Researcher: The target is a DUF3077 domain-containing protein from Pseudomonas, with this sequence: MTSPAEHKTPGHTQFTKVNKEGRMLFRVNPGISIDEALEVASHLQFFANQFAFDAAMTDNCERLSWASYYLGEMAKALIDDVTDGLFLARPDQ

The starting design is an 89-residue minibinder: SKEEYKKQMLAAYKFIGLILKLFGNDEKRRKKIVSEIKDYVKNGSKEETIKLVEDLLKDLEPLNSKIASTIVIALVDVLFKLKEKKKNA

The predicted pose of the binder on its target:
Amino acid sequence: MTSPAEHKTPGHTQFTKVNKEGRMLFRVNPGISIDEALEVASHLQFFANQFAFDAAMTDNCERLSWASYYLGEMAKALIDDVTDGLFLARPDQ
Amino acid sequence: SKEEYKKQMLAAYKFIGLILKLFGNDEKRRKKIVSEIKDYVKNGSKEETIKLVEDLLKDLEPLNSKIASTIVIALVDVLFKLKEKKKNA
């Protein structure tokens, strides 16, 4: 059984819709170590939460809300791709 | 504490660098942009710093520029809030 630190992102997850037809602007790159992907996701979510908190405390909050939204999409995409990579690495039952 | 504010400012600058990297900026350009933002946070106003970010990020494709500018300008707001807390501590 391969340890989690040896697994890589498969690069399957796309994110940030650019039009109503569902075309995506970004994708997670394949080959990123799970440790690195989760560290980046943690940093992204830290600031997404800070921006969401600040937006709740601010009347003119549109920029903060969009910043939180974009960072949240990035963090979720990394986590989803990590999860997909870990699932694919499991042996069949 | 003053050490806590310093760590928070460093974290914000490192995160600006990460965002710039994600939007395709090479190391030389990332270091230049972060350095200019640091100078403007020290010596200028928030409005001047926001203008700087908008000017520096114009070269990205329009949608990428919008997303990157939104995130980086929100981080500029954090940096100015930390500057005020550090000043008052």
């Amino acid at each position: 059984m391969t340890s989690p630190a040896e697994h890589k992102t498969p690069g399957h997850t796309q994110f940030t819709k650019v039009n109503k037809e569902g075309r995506m602007l970004f994708r997670v790159n394949p080959g990123i170590s799970i440790d690195e992907a989760l560290e980046v996701a943690s940093h992204l979510q830290f600031f997404a939460n800070q921006f969401a908190f600040d937006a709740a405390m601010t009347d003119n909050c549109e920029r903060l809300s969009w910043a939180s939204y974009y960072l949240g999409e990035m963090a979720k995409a990394l986590i989803d791709d990590v999860t997909d990579g870990l699932f694919l690495a499991r042996p069949d039952q | 504490s003053k050490e806590e504010y310093k760590k928070q400012m460093l974290a914000a600058y490192k995160f600006i660098g990460l965002i710039l990297k994600l939007f395709g900026n090479d190391e030389k350009r990332r270091k230049k942009i972060v350095s200019e933002i640091k100078d403007y946070v020290k010596n200028g106003s928030k409005e001047e710093t926001i203008k700087l970010v908008e000017d520096l990020l114009k070269d990205l494709e329009p949608l990428n520029s919008k997303i990157a500018s939104t995130i980086v300008i929100a981080l500029v707001d954090v940096l100015f809030k930390l500057k005020e807390k550090k000043k008052n501590a």

What is the site like?

Modeller: It is mostly helical and rich in nonpolar side chains, including the target's Phe47, Phe51, Tyr70 and Leu71. Its loops add Val18, Leu25 and Phe26, while Asp54 and Arg63 bring charge. The binder meets it with helices 1 and 4. Every structure and binding effect discussed here is computed, not measured.

Researcher: With the start as our working design, take tyrosine in place of Ala12, a helix 1 residue that grazes the target's Phe47. Does the mutant gain or lose affinity?

Modeller: Neither, by prediction, so alanine stays. The tyrosine rests against Phe47, and the binder's Asp77 forms a salt bridge with the target's Arg63, but these contacts bring no evident benefit.

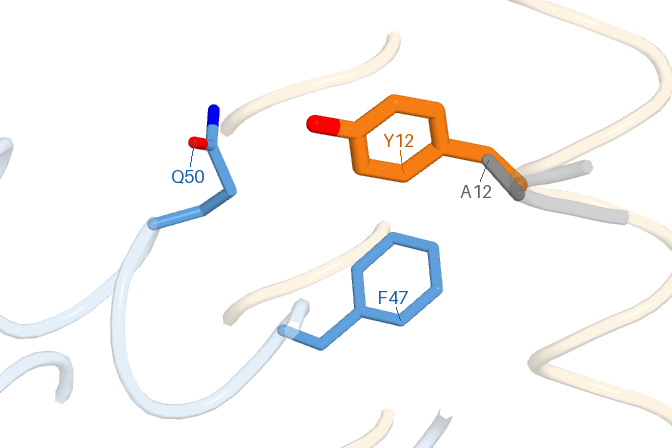
Tyrosine (orange) in place of the binder's Ala12 (gray), with target residues Phe47 and Gln50 in blue. In every panel, a dashed line is a polar contact in that particular model; some don't hold up in repeat predictions, and the text doesn't count them.

Researcher: Leu75, on helix 4, lies against the target's Phe47 and Phe51. Is serine in its place an improvement?

Modeller: Yes, a predicted improvement, and Ser75 joins the working design. Serine only brushes Phe51, but the binder's Phe15 now reaches that ring while leaving the target's His43, and the binder's Asp77 pairs with the target's Arg63. Leucine may have been crowding the interface, so that a smaller side chain lets its neighbours settle.

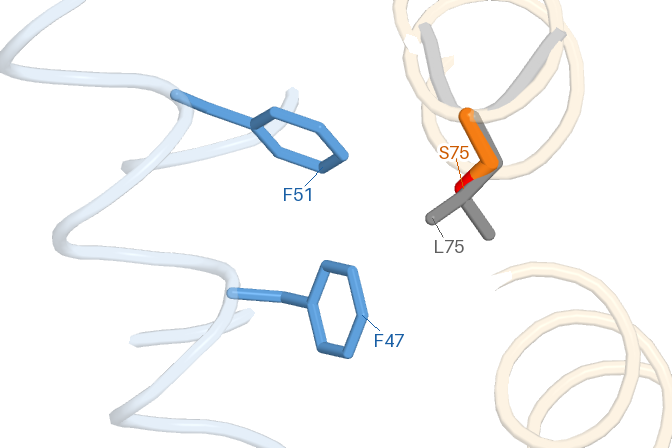
Serine in place of Leu75, with the target's Phe47 and Phe51.

Researcher: What does alanine in place of Asp77, the helix 4 partner of the target's Arg63, do to binding?

Modeller: Predicted binding becomes weaker, so aspartate stays. Alanine makes no lasting contact with the target, and the lost charge pair is the likely cost.

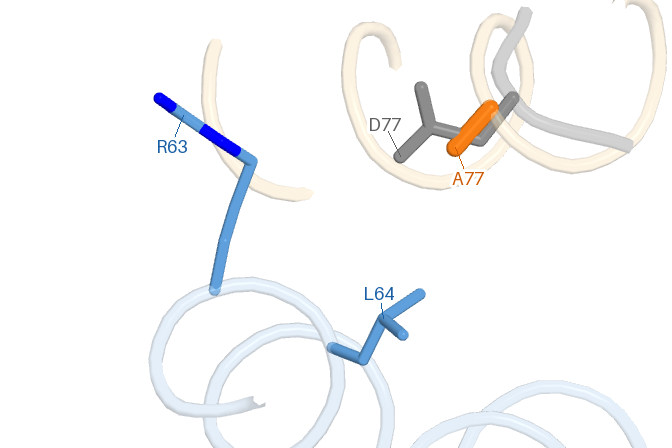
Alanine in place of Asp77, with the target's Arg63 and Leu64.

Researcher: Ala12 still only grazes the target's Phe47. With Ser75 present, does tyrosine in place of Ala12 gain or lose affinity?

Modeller: It gains predicted affinity, and Tyr12 is carried forward. Its ring now meets both Phe47 and Phe51 of the target. Elsewhere, the binder's Ala74 reaches the target's Arg63, its Phe15 leaves the target's Leu44, and its Lys81 trades a salt bridge with the target's Asp54 for a hydrogen bond to Thr58. The same swap was neutral with Leu75 present, so serine plausibly opens room for tyrosine to reach Phe51.

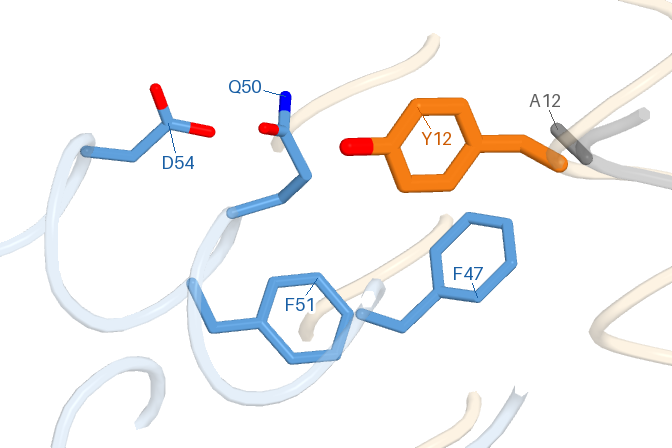
Tyrosine in place of Ala12, with the target's Phe47, Gln50, Phe51 and Asp54.

Researcher: Ile73, on helix 4, leans on the target's Arg63. Is tyrosine in its place an improvement?

Modeller: No, it is predicted to be a step backward, and Ile73 stays. Tyrosine also lies against Arg63, and the binder's Ala74 adds a contact with the target's Leu64. The contacts don't explain the loss, though the bulky ring may fit awkwardly.

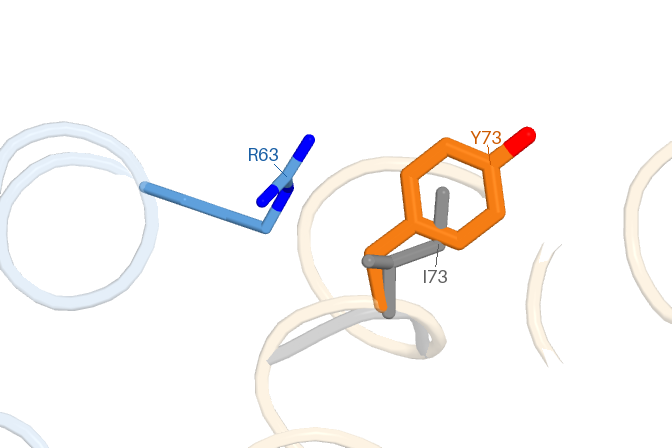
Tyrosine in place of Ile73, with the target's Arg63.

Researcher: On helix 3, Ile50 hardly reaches the target's Arg63. What follows from tryptophan in its place?

Modeller: Computed binding is essentially unchanged, so the swap is dropped. Tryptophan makes fuller contact with Arg63, but covering more of this flexible, charged side chain seems to be worth little.

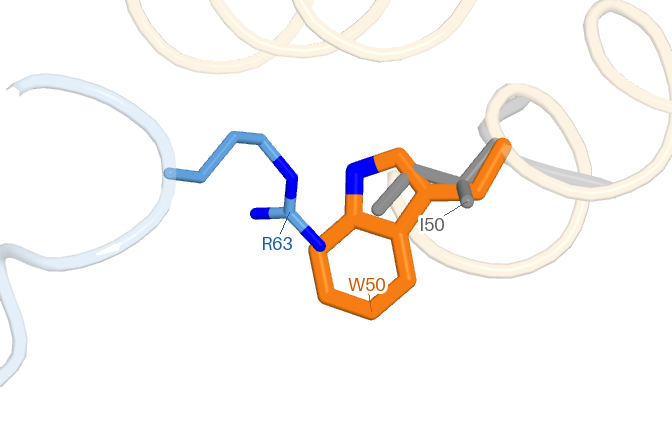
Tryptophan in place of Ile50, with the target's Arg63.

Researcher: Glu84, late in helix 4, has no stable contact with the target. Does lysine in its place raise or lower affinity?

Modeller: Neither is predicted, and Glu84 stays. Lysine finds no lasting partner either, so the position is probably too remote for a charge reversal to matter.

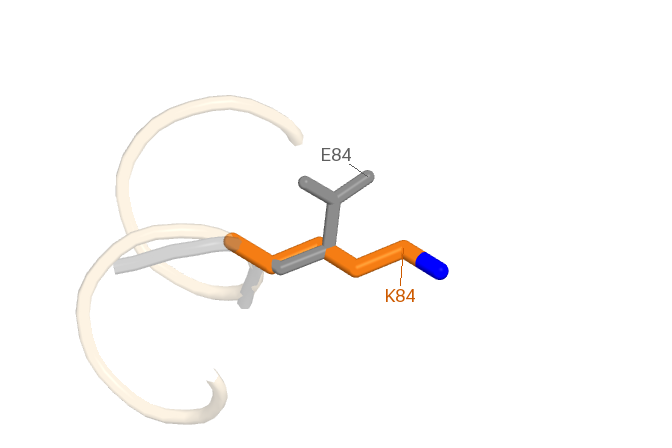
Lysine in place of Glu84, with no target residue near enough to draw.

Researcher: Ile71, on helix 4, sits among the target's Ala67, Tyr70 and Leu71. Does lysine in its place improve on the working design?

Modeller: No, the prediction is a large step backward, and isoleucine stays. The mutant cannot be placed reliably on the target, so its contacts are unknown. A likely cause is the cost of stripping water from a charged group and burying it among nonpolar side chains.

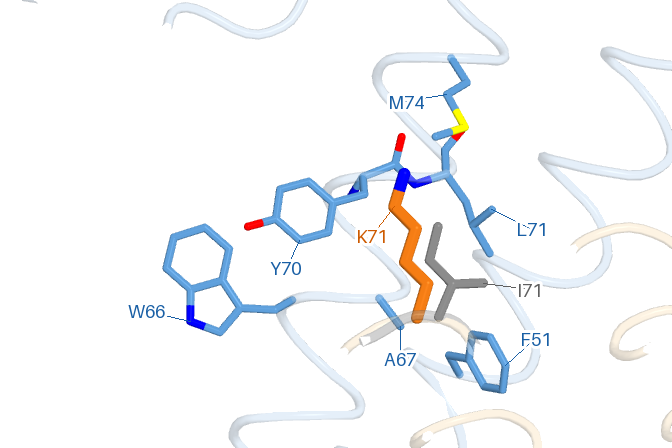
Lysine in place of Ile71, laid onto the working design's pose, with the target's Phe51, Trp66, Ala67, Tyr70, Leu71 and Met74.

Researcher: A turn along, Ala74 touches the target's Phe51 and Arg63. How does leucine in its place affect binding?

Modeller: Modelled binding becomes much weaker, so Ala74 remains. Leucine keeps both contacts and adds the target's Leu64. The binder's Leu18 also reaches the target's Val40 and Leu44, and its Lys21 pairs with the target's Glu36. However, the binder's Tyr12 loses Phe51, and its Thr70 loses the target's Trp66 and Ala67. The larger side chain probably acts as a wedge, shifting the binder away from more valuable contacts.

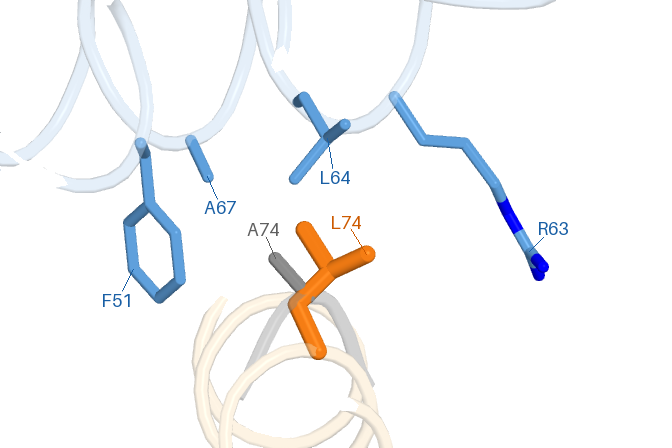
Leucine in place of Ala74, with the target's Phe51, Arg63, Leu64 and Ala67.

Researcher: Does aspartate in place of Ile50, which skims the target's Arg63, gain or lose affinity?

Modeller: Predicted affinity holds level, and Ile50 stays. Aspartate also only skims Arg63, forming no salt bridge. The binder's Lys46 comes near that arginine's like charge, and its Ile71 loses the target's Ala67. With tryptophan also neutral, position 50 looks peripheral.

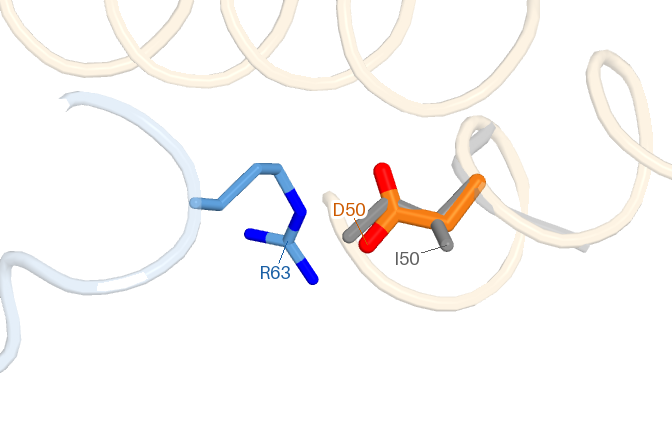
Aspartate in place of Ile50, with the target's Arg63.

Researcher: Asn64, early in helix 4, lightly touches the target's Leu25 and Phe26. Is valine in its place an improvement?

Modeller: Yes, the predictions favor it, and Val64 enters the working design. Valine nestles against both loop residues, while the binder's Leu22 gains the target's Val40 and its Ile71 gains the target's Met74. A compact nonpolar side chain presumably suits this greasy patch better than an amide that needs hydrogen bond partners.

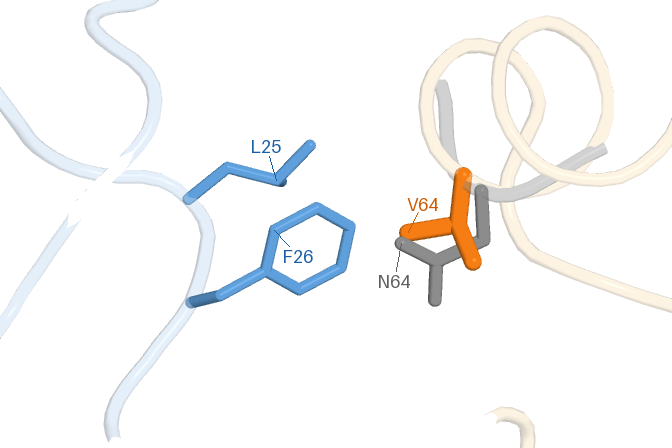
Valine in place of Asn64, with the target's Leu25 and Phe26.

Researcher: What is the consequence of glutamate in place of Asp77, which pairs with the target's Arg63?

Modeller: Essentially none for predicted binding, so Asp77 stays. Glutamate keeps the salt bridge, though the binder's Ile71 slips off the target's Met74. Set beside the alanine mutant, this suggests that the negative charge matters more than side-chain length.

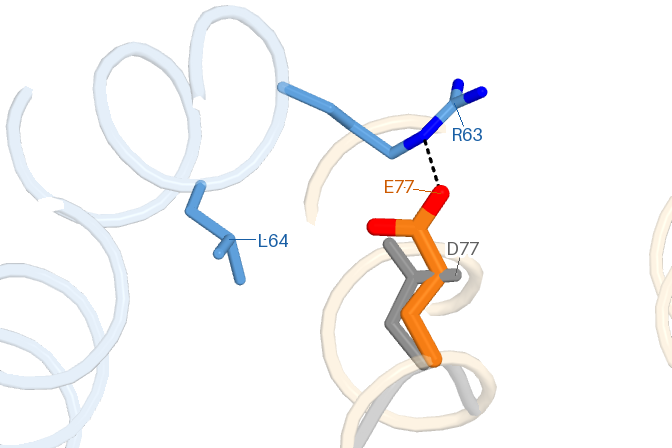
Glutamate in place of Asp77, with the target's Arg63 and Leu64.

Researcher: The binder's Leu63, on helix 4, rests on the target's Val18 and Leu25. Does arginine in its place gain or lose affinity?

Modeller: Neither, as modelled, and leucine stays. Arginine keeps contact with Val18 and hydrogen bonds to its backbone but gives up Leu25, while the binder's Phe23 and Ile71 lose the target's Met74. The new bond may roughly offset the lost nonpolar contact.

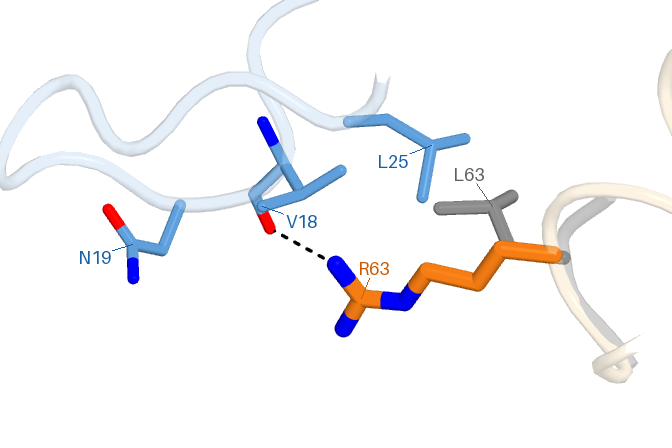
Arginine in place of the binder's Leu63, with the target's Val18, Asn19 and Leu25.

Researcher: Ile67, also on helix 4, touches the target's Phe26 and Tyr70. Is lysine in its place better?

Modeller: No, it is a computed step backward, so Ile67 is kept. Lysine still touches both rings, and it adds a hydrogen bond to the target's Thr16 and a salt bridge with its Glu73, while the binder's Ile71 loses the target's Met74. The polar gains probably fail to repay the loss of a fully nonpolar side chain beside those rings.

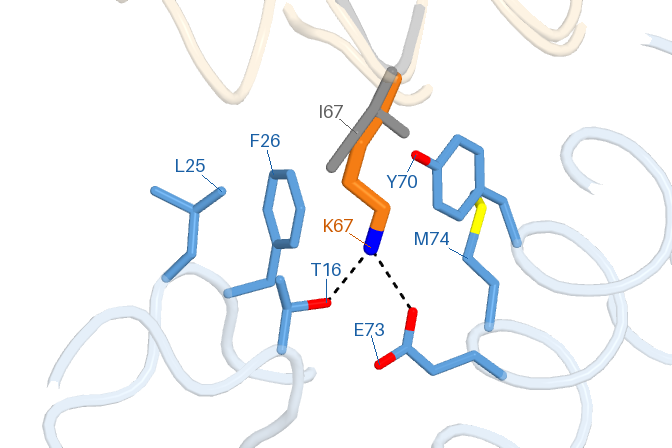
Lysine in place of Ile67, with the target's Thr16, Leu25, Phe26, Tyr70, Glu73 and Met74.

Researcher: Lys81, on helix 4, hydrogen bonds to the target's Thr58. What happens to binding with alanine in its place?

Modeller: It is expected to stay about the same, and the working design keeps lysine. Alanine has no persistent target contact, which suggests that the hydrogen bond adds little, perhaps because water competes for it.

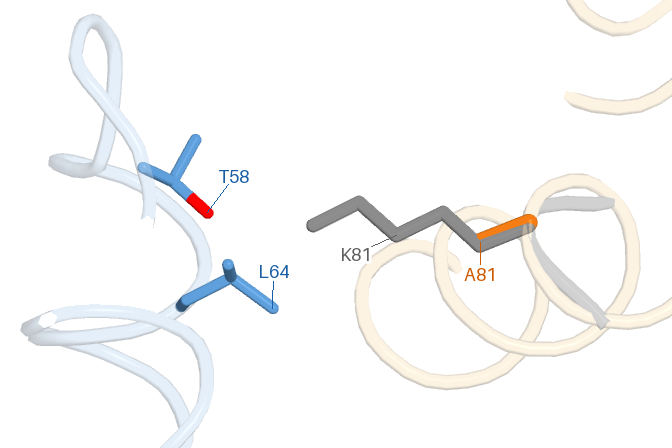
Alanine in place of Lys81, with the target's Thr58 and Leu64.

Researcher: Phe15, on helix 1, contacts the target's Phe47, Phe51 and Leu71. Is affinity gained or lost with leucine in its place?

Modeller: Predicted affinity is lost, so Phe15 stays. Leucine holds both rings but falls short of Leu71. The binder's Ala11 and Leu18 pick up the target's Phe47 and Leu44 respectively, while its Leu22 loses the target's Val40. The larger aromatic side chain seems to fill this space better.

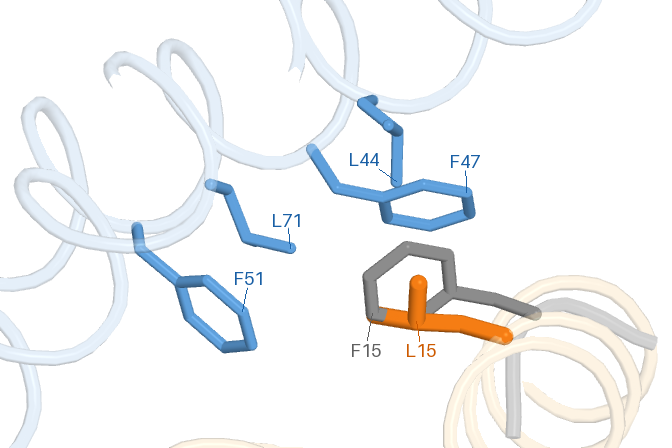
Leucine in place of Phe15, with the target's Leu44, Phe47, Phe51 and Leu71.

Researcher: Is leucine in place of Ile73, against the target's Arg63, an improvement?

Modeller: No, it is on par in the predictions, and Ile73 remains. Leucine keeps the Arg63 contact, and the binder's Ala74 reaches the target's Leu64. Similar size and chemistry probably make the two interchangeable here.

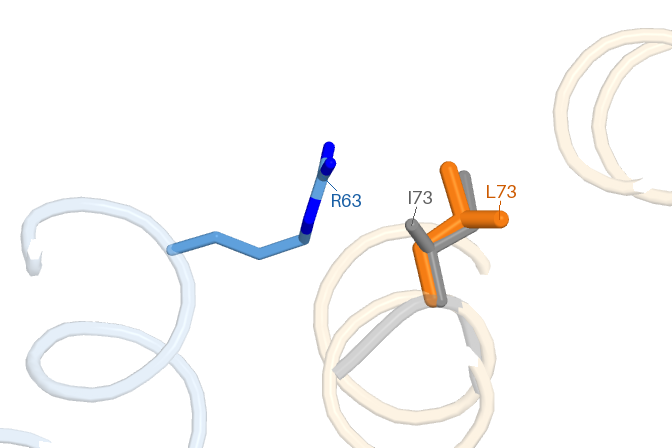
Leucine in place of Ile73, with the target's Arg63.

Researcher: What effect does threonine have in place of Lys81, the hydrogen bond partner of the target's Thr58?

Modeller: Modelled binding is about unchanged, so the swap is not kept. Threonine makes no sustained target contact, and like alanine it implies that this bond is dispensable.

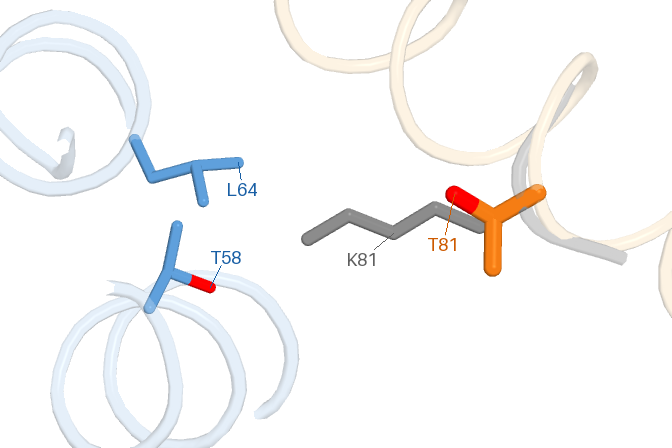
Threonine in place of Lys81, with the target's Thr58 and Leu64.

Researcher: Does aspartate in place of Ile73, which lies along the target's Arg63, gain or lose affinity?

Modeller: Neither, by computation, and Ile73 stays. Aspartate touches Arg63 without forming a salt bridge, and the binder's Ala74 again meets the target's Leu64. The position appears to tolerate modest side chains of either polarity better than tyrosine's ring.

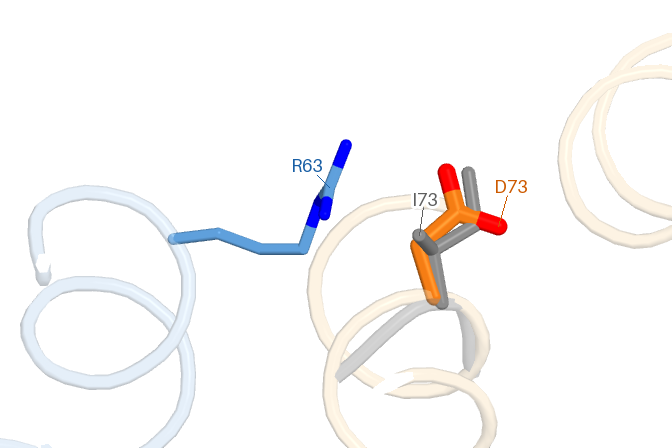
Aspartate in place of Ile73, with the target's Arg63.

Researcher: Which design ranks best overall?

Modeller: The one carrying Tyr12, Val64 and Ser75, which is predicted to bind far better than the start and has a confidently modelled interface: SKEEYKKQMLAYYKFIGLILKLFGNDEKRRKKIVSEIKDYVKNGSKEETIKLVEDLLKDLEPLVSKIASTIVIASVDVLFKLKEKKKNA

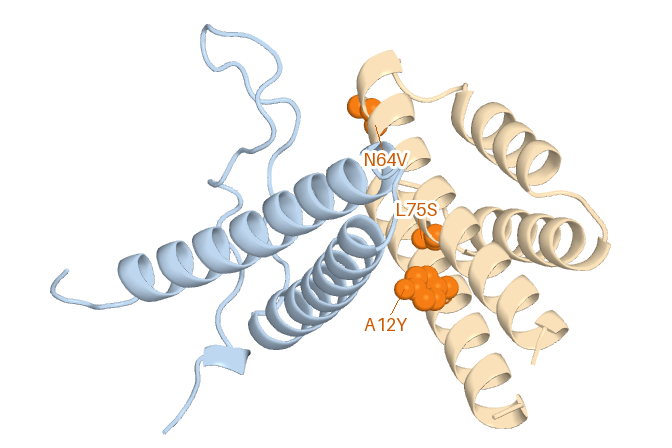
The whole final complex, with the target pale blue, the binder pale orange and the changed side chains Tyr12, Val64 and Ser75 as orange spheres.

Researcher: What does this target want from a binder?

Modeller: The predictions favor a closely fitted nonpolar face. On binder helix 1, that means aromatic rings at positions 12 and 15 against the target's Phe47 and Phe51. On helix 4, it means small residues at 74 and 75, with Tyr12 helping only once serine replaces Leu75. The binder's Val64, Ile67 and Ile71 supply branched nonpolar side chains for the target's Leu25, Phe26, Tyr70, Leu71 and Met74, and either acidic residue at binder position 77 pairs with the target's Arg63.

Binder positions 50, 63, 81 and 84 tolerate the swaps tried. The predictions disfavor tyrosine at 73, leucine at 15, alanine at 77 and lysine at 67, and most of all a buried lysine at 71 or leucine's bulk at 74.